Target, a ParB/Sulfiredoxin domain-containing protein from Knoellia subterranea: MSSRAPWISLSETQRIMPDEQHYDSTVENFEASGASEFDAVWSLENVPVASVDPLQLIDDPTDETARTKVRSIQQAIRQDTFLPPVYVLHVRRAFPYFLIEGRHRYSAAHEEQIPLLLAWVAHVECVCPPHEDEGDIS

Starting design, a 64-residue minibinder: MTKEEKEEMREFYRSFIREIVEVLRRIDAASSEEEREELEEEYERIYRENLPLTNMYQDILSPY

Folding the sequences together gives this model.
């Protein structure tokens, strides 16, 4: 059959979220990402932490609110607590993933030297009419 | 935060993500290192300029 479906069921997503508020936020971020405006296929993957854009690390030591959240998640990691998946965009073949949601989880995993981060990955393609369509196999 | 303020934040975030996707696509399609470097600087500028509001959005809507 075809490859991956563009969407997963809400019940599948809901099963892995720790509460309804996380789920609602994630759905809102997914909608806000404009994924429906891009020809995106979403899949649940283990993404290398090293493949996420380090520009998005929370590394300002003076931001006490952010540091407190990161430390709280680091504690959860050390206690082997399940972390809900982050949401990332894969727009570039050779470039790091861009986080839509989950900067604190990403930063905590990075600081704890965890190699993999569970993520919903959108593999985004151009939404404008592709130049290739005019000369391709269609 | 009011309903209207939340809706404005959502529209901001959607616009921000669209802008990020667009610049990332241009970086991927760049034909020279000079063009790519300029676009990467623009990407970083867009990201950093919007970071206070994106942090606020994430803090309000994501408990993690």
């Amino acid at each position: 059959m075809s490859s991956r479906a563009p969407w997963i069921s809400l019940s599948e997503t809901q099963r892995i979220m720790p509460d309804e508020q996380h789920y609602d936020s994630t759905v809102e971020n997914f909608e806000a990402s404009g994924a429906s405006e891009f020809d995106a296929v979403w899949s649940l993957e283990n993404v290398p932490v090293a493949s996420v854009d380090p520009l998005q690390l929370i590394d300002d030591p003076t931001d006490e609110t952010a540091r407190t959240k990161v430390r709280s998640i680091q504690q959860a990691i050390r206690q082997d607590t399940f972390l809900p998946p982050v949401y990332v965009l894969h727009v570039r073949r050779a470039f790091p993933y861009f986080l839509i949601e989950g900067r604190h989880r990403y930063s905590a995993a990075h600081e704890e030297q965890i190699p993999l981060l569970l993520a919903w990955v959108a593999h985004v393609e151009c939404v404008c009419p592709p130049h290739e369509d005019e000369g391709d196999i269609s | 935060m009011t309903k209207e303020e939340k809706e404005e934040m959502r529209e901001f975030y959607r616009s921000f993500i669209r802008e990020i996707v667009e610049v990332l696509r241009r970086i991927d399609a760049a034909s020279s290192e000079e063009e790519r470097e300029e676009l990467e600087e623009e990407y970083e500028r867009i990201y950093r300029e919007n970071l206070p509001l994106t942090n606020m959005y994430q803090d309000i809507l994501s408990p993690y």

The site combined nonpolar target residues, including Phe38, Leu55, Val91, Phe98 and Ile100, with charged ones such as Asp53, Arg92, Arg93 and Arg103. The binder met it with two helices and a tail. All structures and binding effects here are computed estimates awaiting experimental confirmation.

Each step mutated the incumbent, the best design so far, and only improvements were carried forward.

## Step 1: p.Arg18Lys + p.Ser62Asn

Binder Arg18, in helix 1, grazed target Phe38, while Ser62, in the tail, hydrogen-bonded to target Glu101. The variant was predicted to bind about as tightly as the incumbent. Lys18 made no lasting contact and Asn62 kept the hydrogen bond, which probably explains the tie.

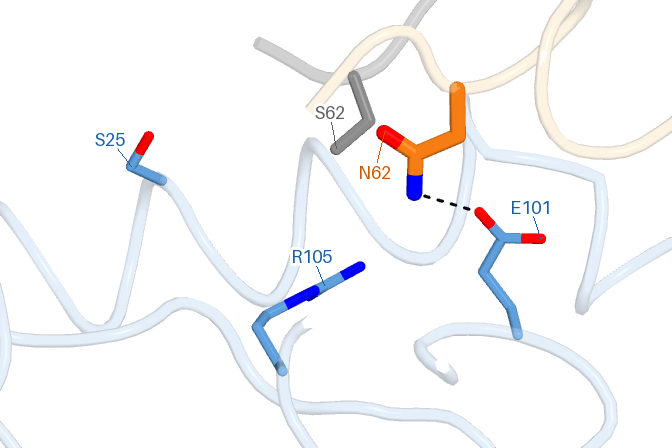
The p.Ser62Asn mutation near target Ser25, Glu101 and Arg105, with the old side chain gray, the new one orange and target residues blue. Only one of the repeated predictions is pictured each time, with dashes for its possible hydrogen bonds; the text goes by what most predictions agree on, which may be fewer bonds.

## Step 2: p.Glu40Gln

Binder Glu40, in helix 2, formed a salt bridge with target Arg92. In the model, the variant seemed to bind about as strongly as the incumbent. Gln40 found no stable partner, so that bridge apparently contributed little.

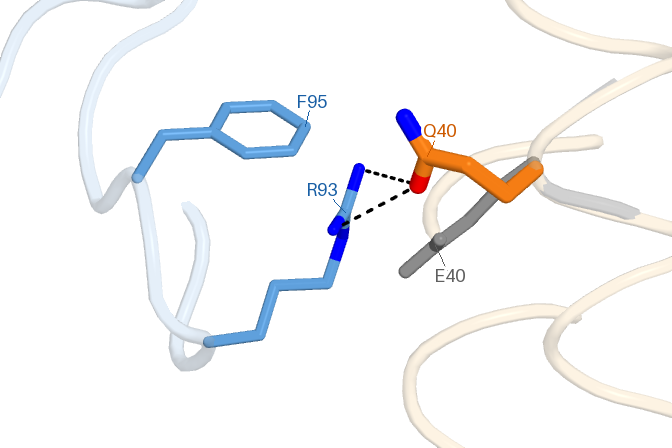
The p.Glu40Gln mutation near target Arg93 and Phe95, with the old binder laid onto the new pose.

## Step 3: p.Tyr43Arg + p.Tyr47Asp

Both helix 2 tyrosines lay against target Leu55 and Phe98; Tyr43 also hydrogen-bonded to target Asp53, and Tyr47 to target Arg103. The predicted verdict was much worse. Arg43 paired with Asp53, but Asp47 brought a like charge close to that same residue, and neither covered Phe98. Lost aromatic packing and repulsion may both have contributed.

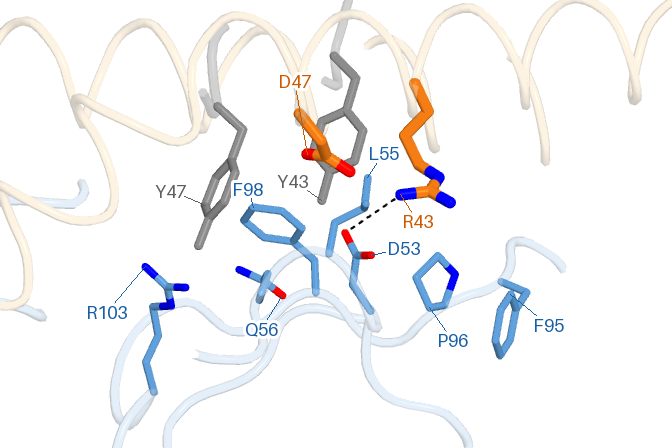
The p.Tyr43Arg + p.Tyr47Asp mutations with target Asp53, Leu55, Phe98 and Arg103.

## Step 4: p.Val21Leu

Binder Val21, in helix 1, lightly brushed target Phe38, Leu89 and Val124. The mutation was expected to reduce affinity sharply. Leu21 actually packed more closely against Leu89 and Val124, so the contacts left the loss unexplained; perhaps the larger side chain fitted only with strain.

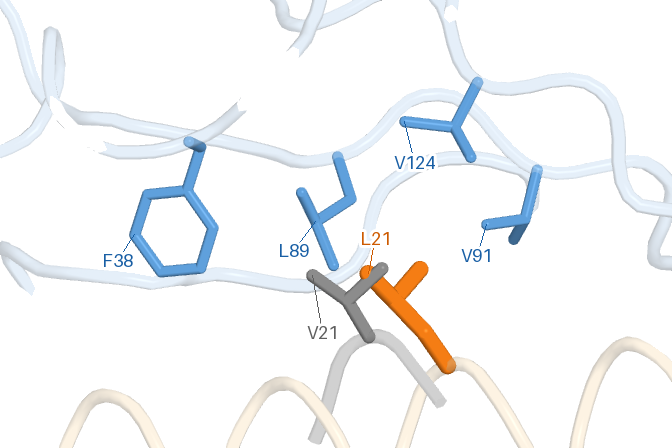
The p.Val21Leu mutation among target Phe38, Leu89, Val91 and Val124.

## Step 5: p.Asp28Ala + p.Gln58Asp

Binder Asp28, in helix 1, rested on target Arg92. Gln58, in helix 2, touched target Glu101 and hydrogen-bonded to the backbone of target Ile100. This variant was computed to bind more tightly and became the incumbent.

Ala28 only skimmed target Val91, Arg92 and Glu125, while Asp58 formed a salt bridge with target Arg103 and lay against His104. Either removing an acid near Glu125 or adding one beside Arg103 could have helped. In this design, binder Glu40 paired with target Arg93.

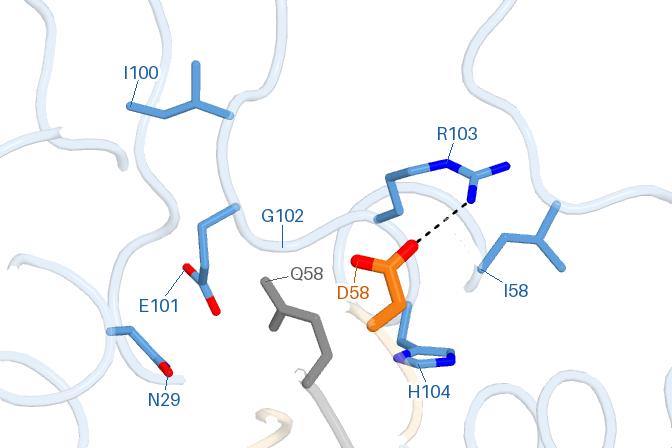
The p.Gln58Asp mutation with target Ile100, Glu101, Arg103 and His104.

## Step 6: p.Glu40Ala + p.Ile60Val

Binder Glu40 held its salt bridge to target Arg93, and Ile60, in helix 2, grazed target Lys69. Modelled binding appeared weaker than the incumbent's. Neither smaller residue kept a contact. The lost bridge was a plausible cause, though the two mutations were not separated.

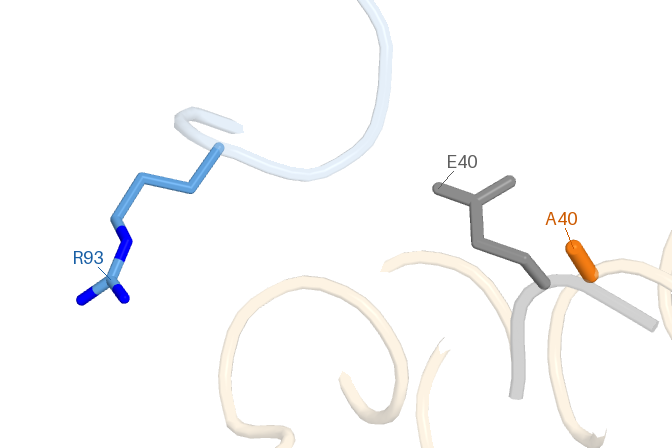
The p.Glu40Ala mutation beside target Arg93.

## Step 7: p.Ile20Glu

Binder Ile20, in helix 1, sat against target Phe98. In short, the prediction was far worse. Glu20 scarcely reached the ring, the pose shifted, and binder Ile17 lost its packing with target Phe38 and Ile100. A carboxylate is costly to strip of water, which likely made it a poor match for this nonpolar patch.

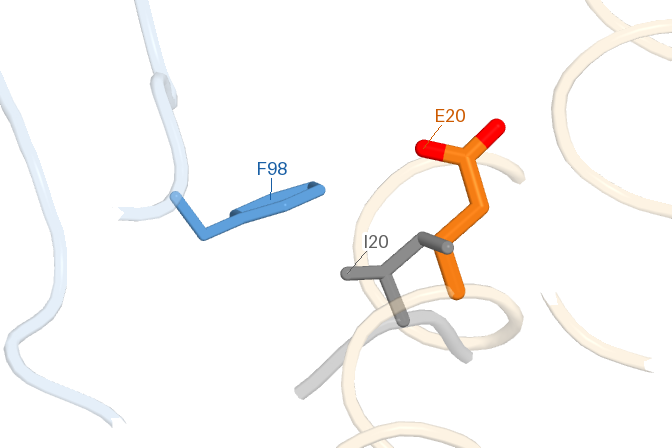
The p.Ile20Glu mutation beside target Phe98.

## Step 8: p.Tyr43Arg

Binder Tyr43 hydrogen-bonded to target Asp53 and also contacted target Leu55, Arg93 and Phe98. Introducing arginine was predicted to lower affinity. Arg43 made a salt bridge with Asp53 but gave up the packing, suggesting that an exposed charge pair could not replace a broad aromatic face.

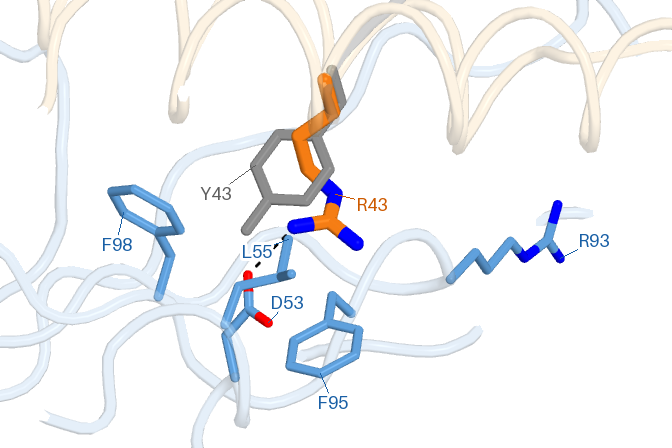
The p.Tyr43Arg mutation with target Asp53, Leu55, Arg93 and Phe98.

## Step 9: p.Glu40Arg

This mutation reversed the charge of binder Glu40, the partner of target Arg93. The variant was computed to bind less tightly than the incumbent. Arg40 turned to target Asp53 and Phe95, the pose moved, and binder Val21 and Leu24 lost contact with target Phe38 and Phe98, respectively. The new salt bridge apparently did not repay those losses.

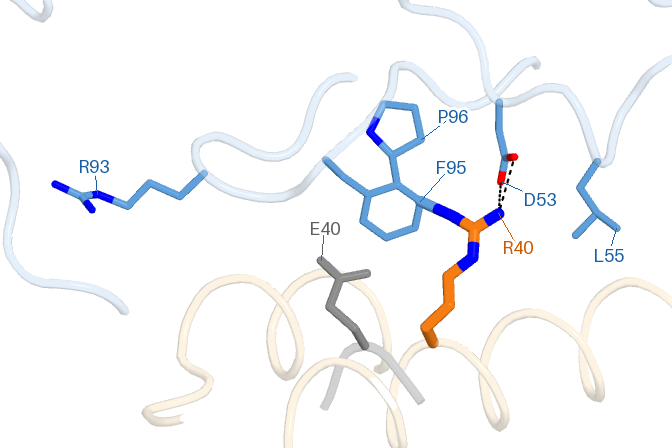
The p.Glu40Arg mutation with target Asp53, Arg93 and Phe95.

## Step 10: p.Asp58Gln

Binder Asp58, salt-bridged to target Arg103 and touching His104, reverted to glutamine. Predicted binding seemed about as strong as the incumbent's, so Asp58 stayed. Gln58 hydrogen-bonded to Arg103, evidently an adequate substitute. Because this variant differed from the start only by p.Asp28Ala, that mutation probably supplied most of the gain in step 5.

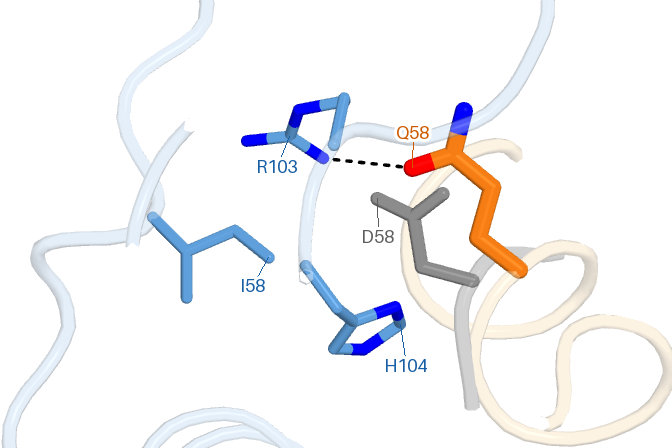
The p.Asp58Gln mutation with target Ile58, Arg103 and His104.

## Step 11: p.Ser62Tyr

Binder Ser62 now lay against target Lys69. In a word, the computed result was worse. Tyr62 made only glancing contacts with target His22, Lys69, Glu101 and His104, and the pose shifted, loosening helix 1 contacts. Since asparagine had been tolerated in step 1, the ring may simply have been too bulky.

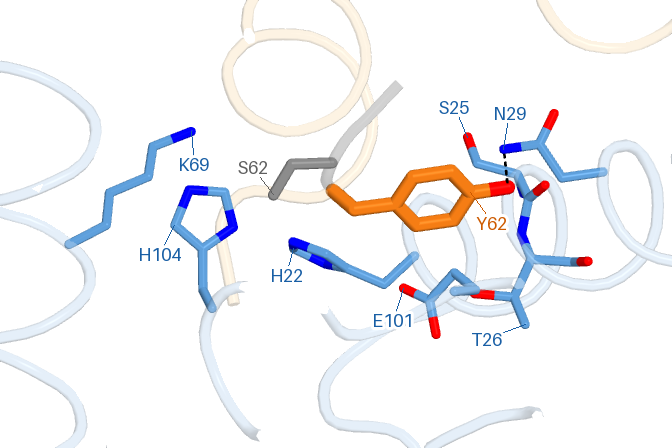
The p.Ser62Tyr mutation among target His22, Lys69, Glu101 and His104.

## Step 12: p.Glu40Ile

A nonpolar side chain replaced binder Glu40, which had bridged to target Arg93. The change was expected to reduce affinity. Ile40 settled against target Phe95, but binder Val21 and Leu24 again lost their aromatic partners. Packing with Phe95 seemed a poor exchange for the bridge and those contacts.

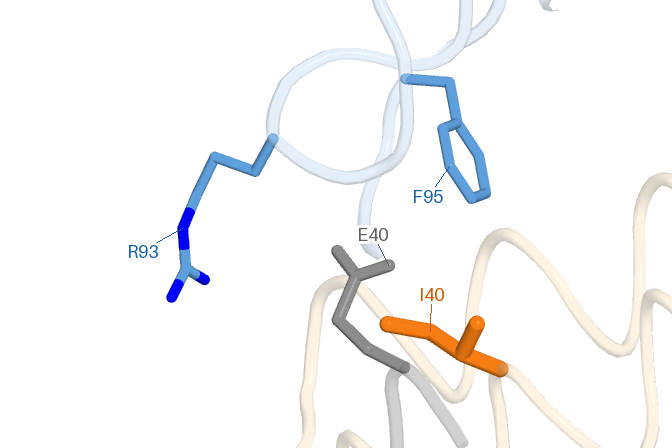
The p.Glu40Ile mutation with target Arg93 and Phe95.

## Step 13: p.Glu40Gln

The mutation from step 2 returned, with binder Glu40 now paired to target Arg93 rather than Arg92. The variant was predicted to bind less tightly than the incumbent. Gln40 again had no lasting contact, and little else changed. Glutamine keeps the shape but drops the charge, so the charge itself appeared to matter in this background.

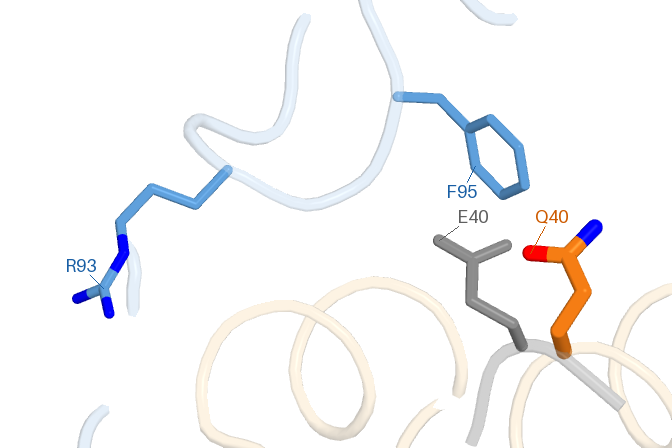
The p.Glu40Gln mutation near target Arg93 and Phe95.

## Step 14: p.Tyr57Gly

Binder Tyr57, in helix 2, covered target Ala32 and Ser33 and hydrogen-bonded to the Ser33 backbone. The variant seemed, by prediction, to bind less strongly. Gly57 made no stable contact, and binder Asp58 traded its salt bridge for hydrogen bonds to the target backbone. Losing the ring probably hurt, and glycine also tends to destabilize helices.

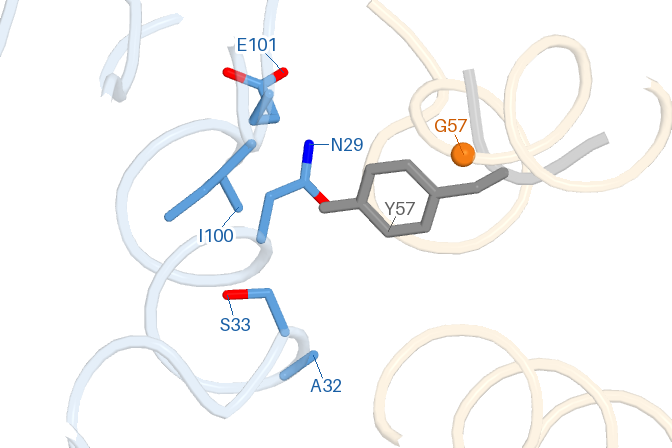
The p.Tyr57Gly mutation with target Asn29, Ala32 and Ser33.

## Step 15: p.Arg25Glu + p.Glu40Ile

Binder Arg25, in helix 1, leaned on target Val124 and Val127 and hydrogen-bonded to the Val127 backbone; Glu40 paired with target Arg93. The modelled outcome, summed up, was worse. Glu25 only brushed the valines, and Ile40 again met target Phe95. Since p.Glu40Ile was unfavorable alone, the effect of Glu25 remained unclear.

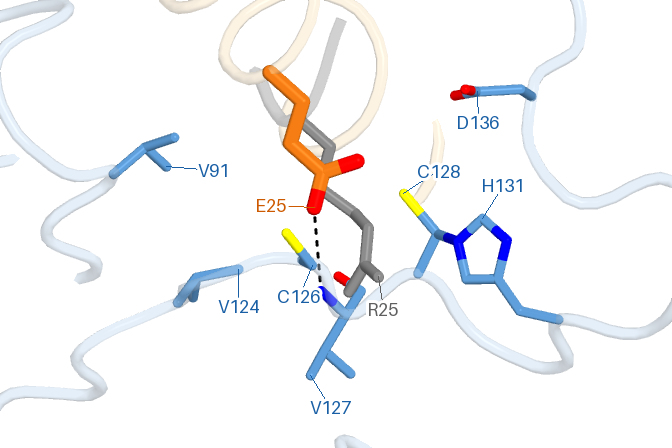
The p.Arg25Glu mutation with target Val91, Val124 and Val127.

## Step 16: p.Thr54Val

Binder Thr54, in helix 2, rested against target Arg103. Incorporating valine was predicted to boost affinity, and the variant became the incumbent. Val54 kept that contact, and binder Tyr64 gained one with target Ser25. Swapping a hydroxyl for a methyl preserves the shape and may have better suited the nonpolar stretch of the arginine side chain.

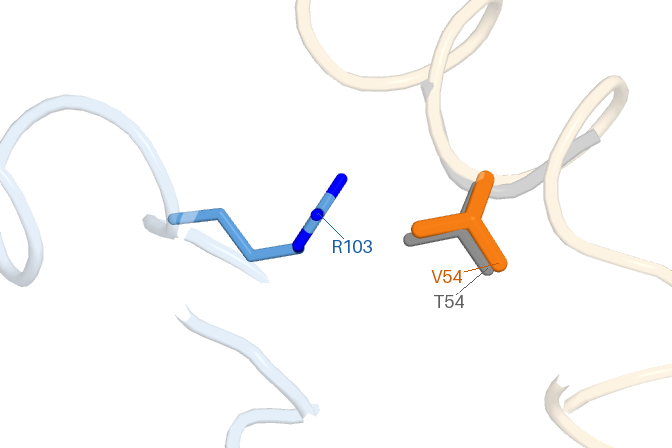
The p.Thr54Val mutation beside target Arg103.

## Step 17: p.Ile27Gln + p.Val54Ala

Binder Ile27, in helix 1, lay against target Arg93, and Val54 against target Arg103. The variant was computed to bind far less tightly than the incumbent. Gln27 still touched Arg93, but Ala54 hardly reached Arg103, and binder Asp59 lost a hydrogen bond to target His104. Both mutations reduced nonpolar surface against an arginine, so either could have been responsible.

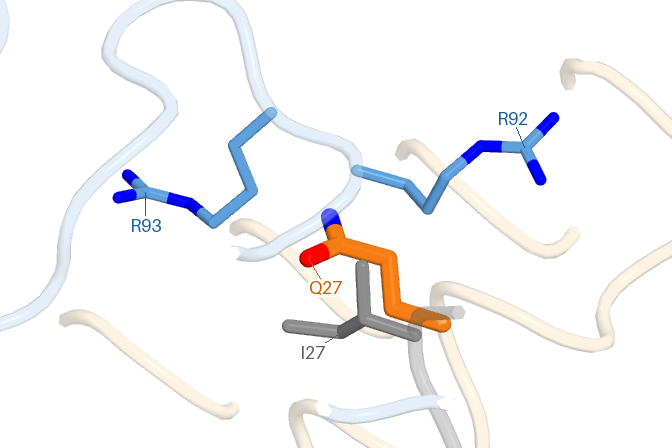
The p.Ile27Gln mutation with target Arg92 and Arg93.

## What the target asked of a binder

The best design came from step 16. It carried p.Asp28Ala + p.Thr54Val + p.Gln58Asp and was predicted to bind far better than the start.

Final sequence: MTKEEKEEMREFYRSFIREIVEVLRRIAAASSEEEREELEEEYERIYRENLPLVNMYDDILSPY

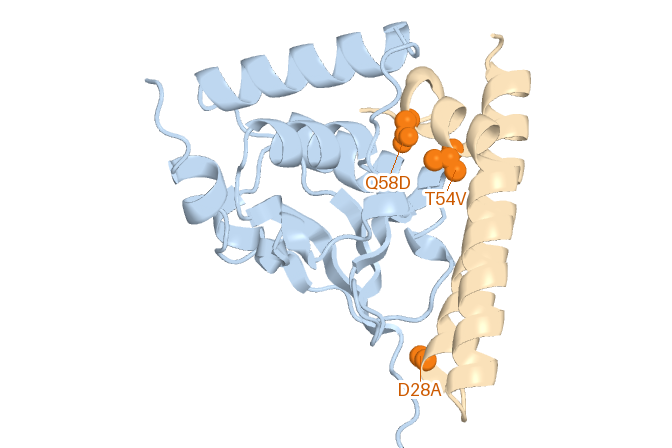
The final complex, with the target pale blue, the binder pale orange and side chains that differ from the start as orange spheres.

The predictions favored a nonpolar center, with binder Ile17, Ile20, Val21 and Leu24 covering target Phe38, Val91, Phe98 and Ile100. Fit appeared to matter too, since valine beat leucine at position 21. Binder Tyr43 and Tyr47 packed against target Leu55 and Phe98, and Tyr57 against Ala32 and Ser33, each ring also supplying a hydrogen bond.

Around that center, the models preferred alanine to aspartate at binder position 28, and glutamate at 40 once it paired with target Arg93. Beside target Arg103, they favored valine at 54 and accepted aspartate or glutamine at 58. They argued against placing charge on the Phe98 patch, giving up the interface tyrosines, adding bulk at 21 or 62, and trading established packing for a new salt bridge.